The target is a bacterial N-acetylmuramoyl-L-alanine amidase: MNPKHTRHIKRIIIHCSASDFGDVKTIREWHKMRGFSDIGYHYVILNGFRKDGQYNASDDGLIEIGRPWWREGAHTKGHNADSIGICLIGNPKFIGQPEMWFTENQLESLKALVAALRIKFGIPLENIFGHNDFAPKICPGFKVEVVRREFFS

The starting binder is a nanobody: QVQLVESGGGLVQAGGSLRLSCAASGSTFGIVSMGWYRQAPGKQRELVAVISRLRITNYADSVEGRSTISSDNAKNTVYLQLSSLKPEDTAVYYCNANKRIVGTPYEFYNYWGQGTQVTVSS

Predicted structure:
């Protein structure tokens, strides 16, 4: 057994960046300025805007790796030890439909990534959450429970 | 440019049913939702039902339980099944599509069809 790969992952928690742009490099810098040792998320799904106002279609829906999955994240207080944090680049203004805030490519990538992680870690459908399931926040801009069966099953 | 073509309107007796169709054509990439609005004479246009590309639906209170919106994404077509029709459902029904502007994070075009008349007789 490889000691680096001993985390017991039980859930997935979906977040948004609360920004119109970004990527792993950008979020790592923002988190370090806030006092984090590294980016708090394990995965980031891009919206095509690595920089404000500069769209690149090849980046739209791209999945980038943040903190390695075998390391505890820093994304959800009280729930980091046994979870994978996925961040969609986007800036939700209220809890609504996911298509309001995220591109079709981001949502397809999210679906594929969640399916892969569920198989890898044996995560049941009911253990797919949003940040707003654990804190009084808008993040990720929709209620995961509402879309769980149709989108993640 | 997106063109929306409605069909399926007409005259129906109270208690009857109708199925409205709306086909989108042209530059349909980036459509995130399609739906139906209606406008009765002297009233403001109001939401009836909307369906997202992920098939998340939302209904106005006045038609909840008596309507079903569905989609065929391969044909870029949405359907509205109306049942238990009442005279107050008489209106012009408009198809709407909301399309993301490519290269922008949160800007959308709204497209409207020409409308189809639904008349419910008592």

The site combines helical stretches around target residues P98–E108 and V146–F151 with loops bearing D20, F49 and N91, mixing acidic and hydrophobic side chains. Numbering is sequential along each chain, without antibody conventions. All structures and binding effects here are computed, and none has been tested experimentally. Each step edits the working design, the best so far.

Binder R55 grazes target E150, P105 rests on target F49, and F108 brushes target E99 and M100. What does R55L/P105R/F108T do?

Prediction: The combination is expected to hurt. No reliable pose emerges, and no single edit can be blamed.

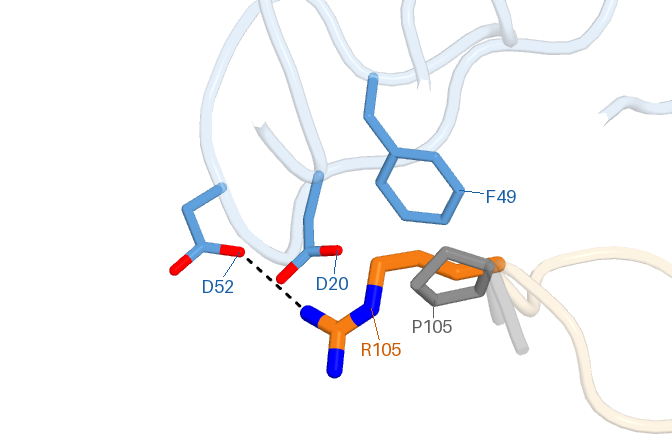
P105R near target D20, F49 and D52, with the old side chain gray, the new one orange and target residues blue. In every panel, a dashed line is a polar contact in that particular model; only those that persist from model to model count as bonds in the text.

In CDR1, binder V32 lies against target E99. How does V32I fare?

Prediction: It scores below the working design, with no dependable pose. The contacts do not explain why one extra carbon matters.

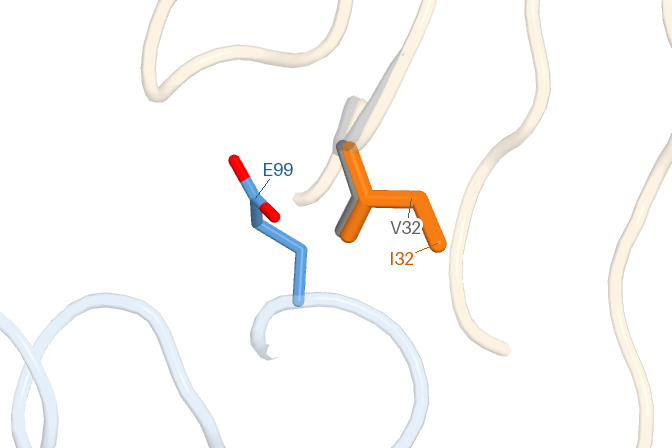
V32I overlaid on the earlier pose, beside target E99.

Binder F29 has no steady partner, while V32 meets target E99 and R55 skims E150. What about F29Y/V32I/R55L?

Prediction: The score is about level, so the edits are dropped. Y29 reaches target E104, I32 keeps E99, and L55 settles against E150. Isoleucine can evidently fit at 32 in some settings.

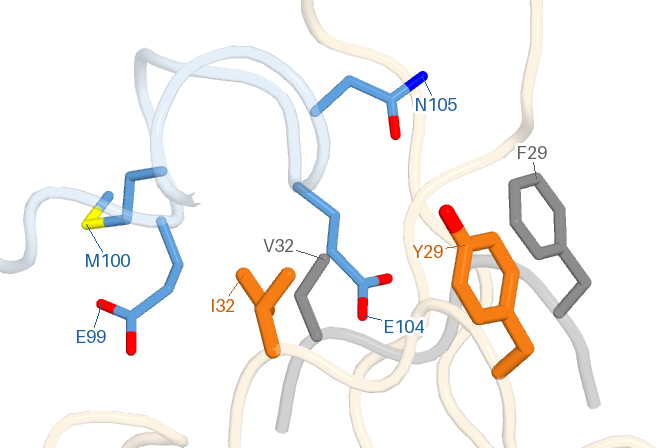
F29Y/V32I with target E99, M100, E104 and N105.

Binder F108, in CDR3, sits at the fringe of target E99 and M100. What follows from adding a hydroxyl with F108Y?

Prediction: The edit is expected to hurt, and the pose becomes uncertain. A polar tip may suit the methionine's surroundings poorly.

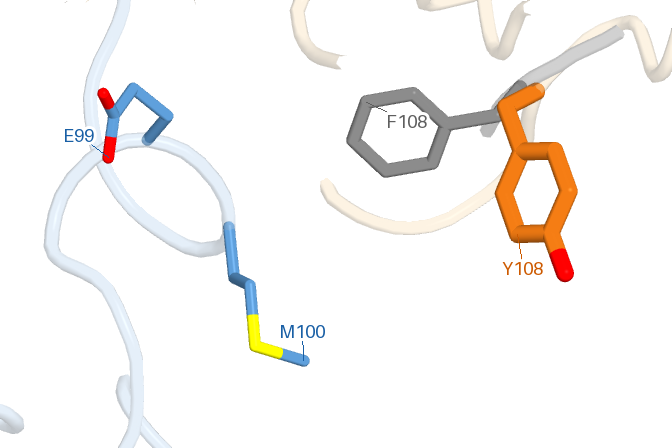
F108Y overlaid on the earlier pose, near target E99 and M100.

Binder I56 covers target P98 and V147, and G103 grazes target F49 and Y55. Binder R100 touches target T103 and hydrogen-bonds to the E99 and F102 backbone. How does I56L/R100K/G103S compare?

Prediction: It scores below the working design and finds no convincing pose. These conservative edits may disturb both packing and hydrogen bonding.

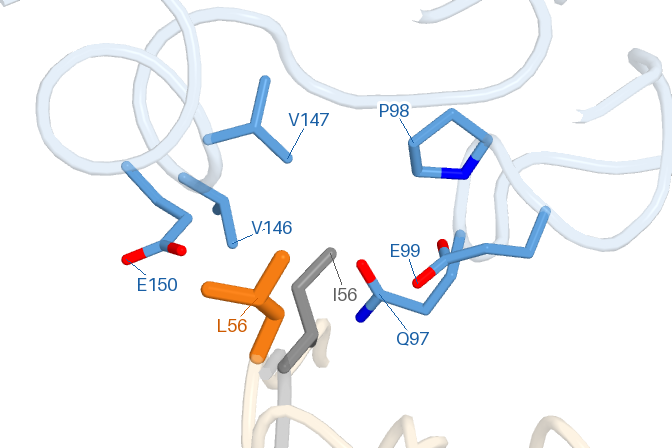
I56L among target Q97, P98, V146 and V147.

Binder S52 hydrogen-bonds to target E99, and L54 nestles against P98, E99 and F151. Binder Y106 contacts target D20, N91 and W101, bonding to the N91 backbone. What happens with S52G/L54Q/Y106W?

Prediction: Together they are expected to hurt, leaving the placement unresolved. Two hydroxyls and a hydrophobic side chain go at once, and any of them could matter.

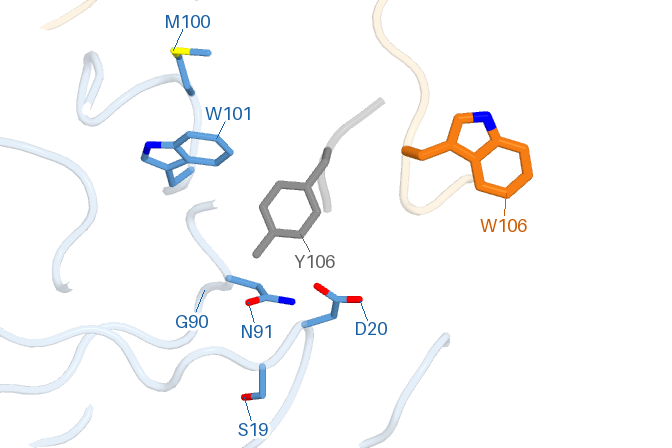
Y106W overlaid on the earlier pose, near target D20, N91 and W101.

Binder I56 still meets target P98 and V147, R100 holds the E99 and F102 backbone, and F108 borders M100. Where does I56V/R100Y/F108H land?

Prediction: It scores below the working design, without a trustworthy pose. Tyrosine probably cannot reproduce arginine's hydrogen bonds, though the other edits may contribute.

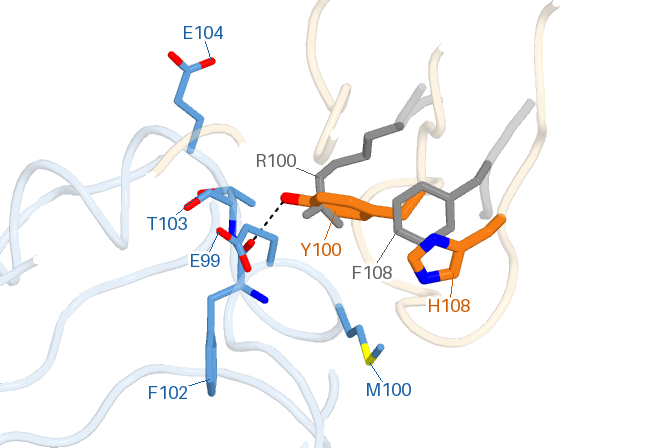
R100Y/F108H near target E99, M100, F102 and E104.

Binder I101 has no lasting target contact, R55 brushes E150, and P105 lies on F49. What does R55L/I101P/P105R bring?

Prediction: This set is expected to help and becomes the working design. R105 keeps target F49, meets D20, hydrogen-bonds to its backbone and forms a salt bridge with target D52. L55 rests on E150, while I56 loses P98. P101 stays off the target but may stiffen CDR3. The first step shared R55L/P105R, so gaining P101 or keeping F108 appears to matter.

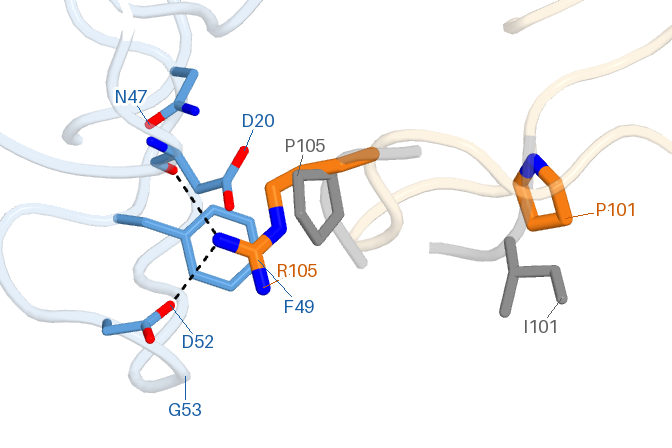
I101P/P105R with target D20, N47, F49 and D52.

Binder Y106 now hydrogen-bonds to target D20 and the N91 backbone while leaning on W101. What is the effect of Y106L?

Prediction: It scores far below the working design, and no clear pose remains. Leucine lacks both the ring and the hydroxyl, which this partly polar spot seems to need.

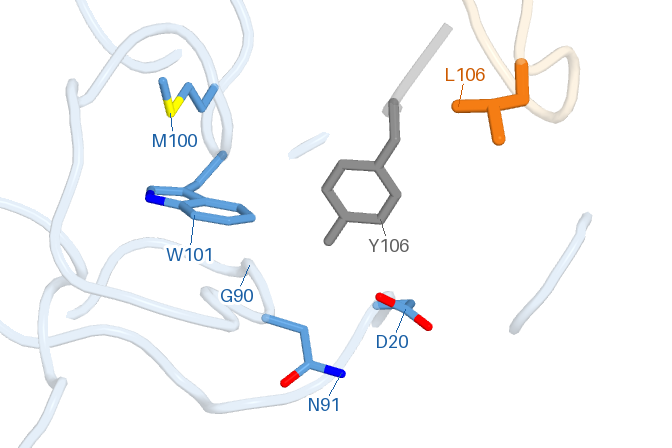
Y106L overlaid on the earlier pose, near target D20, N91 and W101.

Binder I56 now sits against target Q97, V146 and V147. How does I56Q do?

Prediction: It is expected to hurt badly, with no reliable placement. A polar amide is probably a poor partner for the valines.

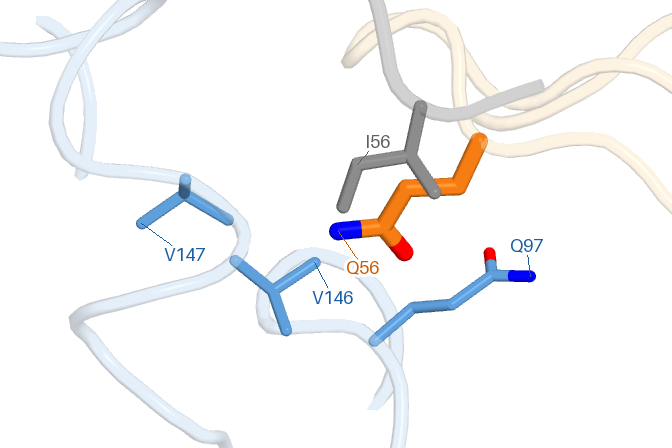
I56Q beside target Q97, V146 and V147.

Binder R105 engages target D20, F49 and D52, Y106 contacts D20, N91 and W101, and F108 rests on M100. What comes of R105Y/Y106W/F108D?

Prediction: The variant scores far below the working design and lacks a credible pose. Losing Y106's hydroxyl and adding a negative charge near an acidic surface are both plausible causes.

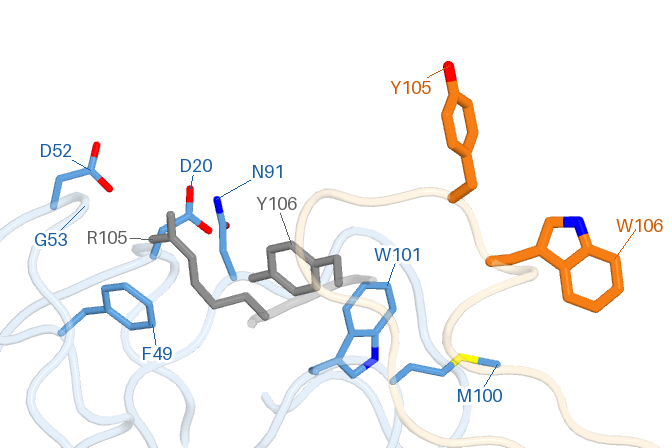
R105Y/Y106W overlaid on the earlier pose, near target D20, F49, D52 and W101.

Binder S33, in CDR1, makes no steady contact with the target. What changes with S33K?

Prediction: The edit is expected to help and is carried forward. K33 forms a salt bridge with target E99, hydrogen-bonds to Q97 and touches M100. Binder S52 trades its E99 hydrogen bond for packing, L54 shifts from E99 to L107, and G30's backbone bonds to target E104. Lysine's reach and charge likely make it a better partner for E99.

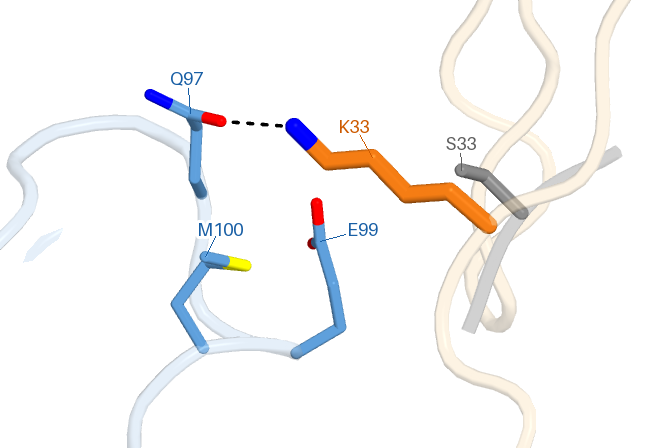
S33K with target Q97, E99 and M100.

Binder R100 hydrogen-bonds to the backbone of target E99, M100 and F102. What does R100K, which keeps the charge, do alone?

Prediction: It scores below the working design. K100 retains only the M100 bond, and binder Y106 loses contact with target F94. Arginine's broad guanidinium group apparently spans backbone oxygens that lysine's amine cannot.

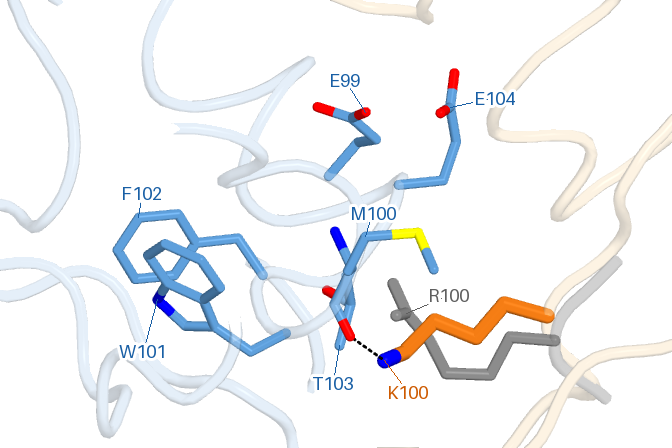
R100K alongside target E99, M100 and F102.

Binder S52, in CDR2, lies against target E99. How is S52V received?

Prediction: It is expected to hurt severely, and the pose is no longer well defined. A branched, nonpolar side chain may crowd the glutamate where K33 meets it.

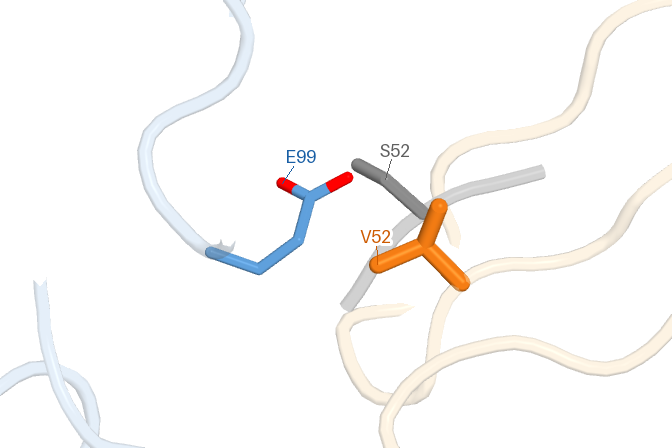
S52V beside target E99.

Binder V32 touches target E99, R105 at this point rests only on F49, and Y109 has no stable partner. What does V32I/R105L/Y109E yield?

Prediction: It scores above the working design and replaces it. I32 spans target E99 and E104, and L105 lies on D20 and F49, while E109 stays clear of the target. Binder L54 regains E99, and G30 loses its E104 bond. With R105's salt bridge already gone, leucine may suit F49 better, but the credit cannot be divided. V32I scored lower alone, so context seems to matter.

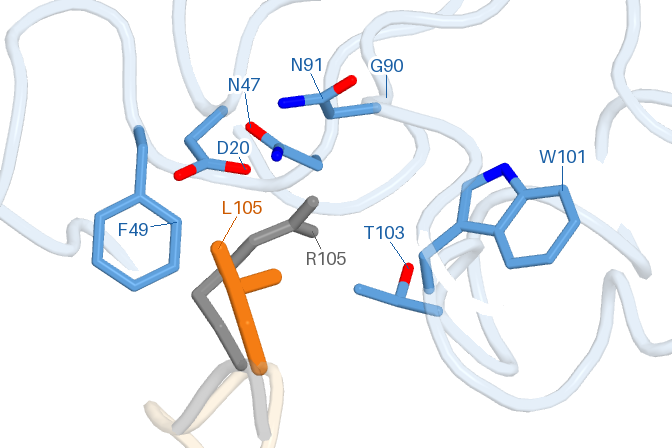
R105L near target D20, N47, F49 and W101.

Binder L54 is surrounded by target P98, E99, L107, V147 and F151. What is the result of L54H?

Prediction: It scores far below the working design. H54 keeps L107 and F151 and hydrogen-bonds to target K111, but loses P98, E99 and V147. Binder K33 loses its bonds to Q97 and E99, and S52 leaves E99, although L105 gains target N47. A polar ring likely fits this hydrophobic patch poorly and displaces its neighbours.

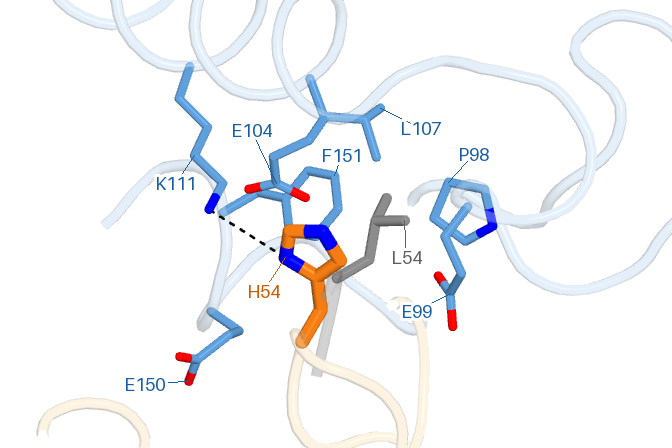
L54H among target P98, E99, L107, K111 and F151.

The best design overall carries V32I/S33K/R55L/I101P/P105L/Y109E. It scores far above the start, and its predicted interface is moderately confident: QVQLVESGGGLVQAGGSLRLSCAASGSTFGIIKMGWYRQAPGKQRELVAVISRLLITNYADSVEGRSTISSDNAKNTVYLQLSSLKPEDTAVYYCNANKRPVGTLYEFENYWGQGTQVTVSS

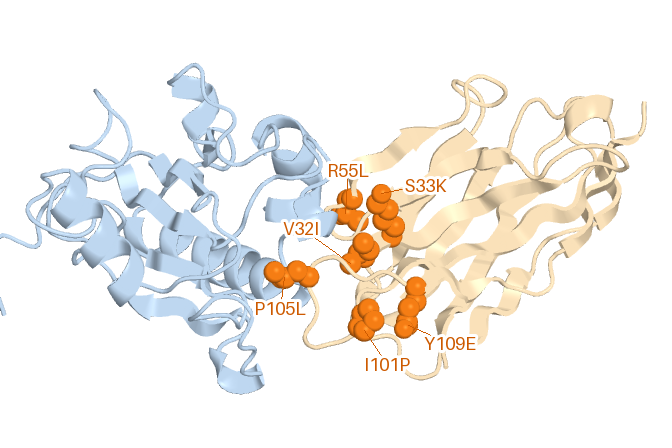
The final complex, with the target pale blue, the binder pale orange and side chains differing from the start as orange spheres.

The predictions favor a binder that meets this target's acidic residues with well-placed positive groups. Lysine at binder 33 pairs with target E99 and Q97, with a small serine beside E99 at 52. Arginine at 100 holds the E99, M100 and F102 backbone and pairs with E104, while the unedited R53 pairs with target E108.

They also favor leucine at binder 54 and isoleucine at 56 over the hydrophobic patch of target P98, L107, V147 and F151. Tyrosine at 106 serves target D20 and W101, and phenylalanine at 108 covers M100. Support for I32, L55, P101, L105 and E109 comes only from combined edits. The changes to avoid are polar side chains at binder 54, 56 or 108, valine at 52, lysine at 100, and loss of the tyrosine at 106.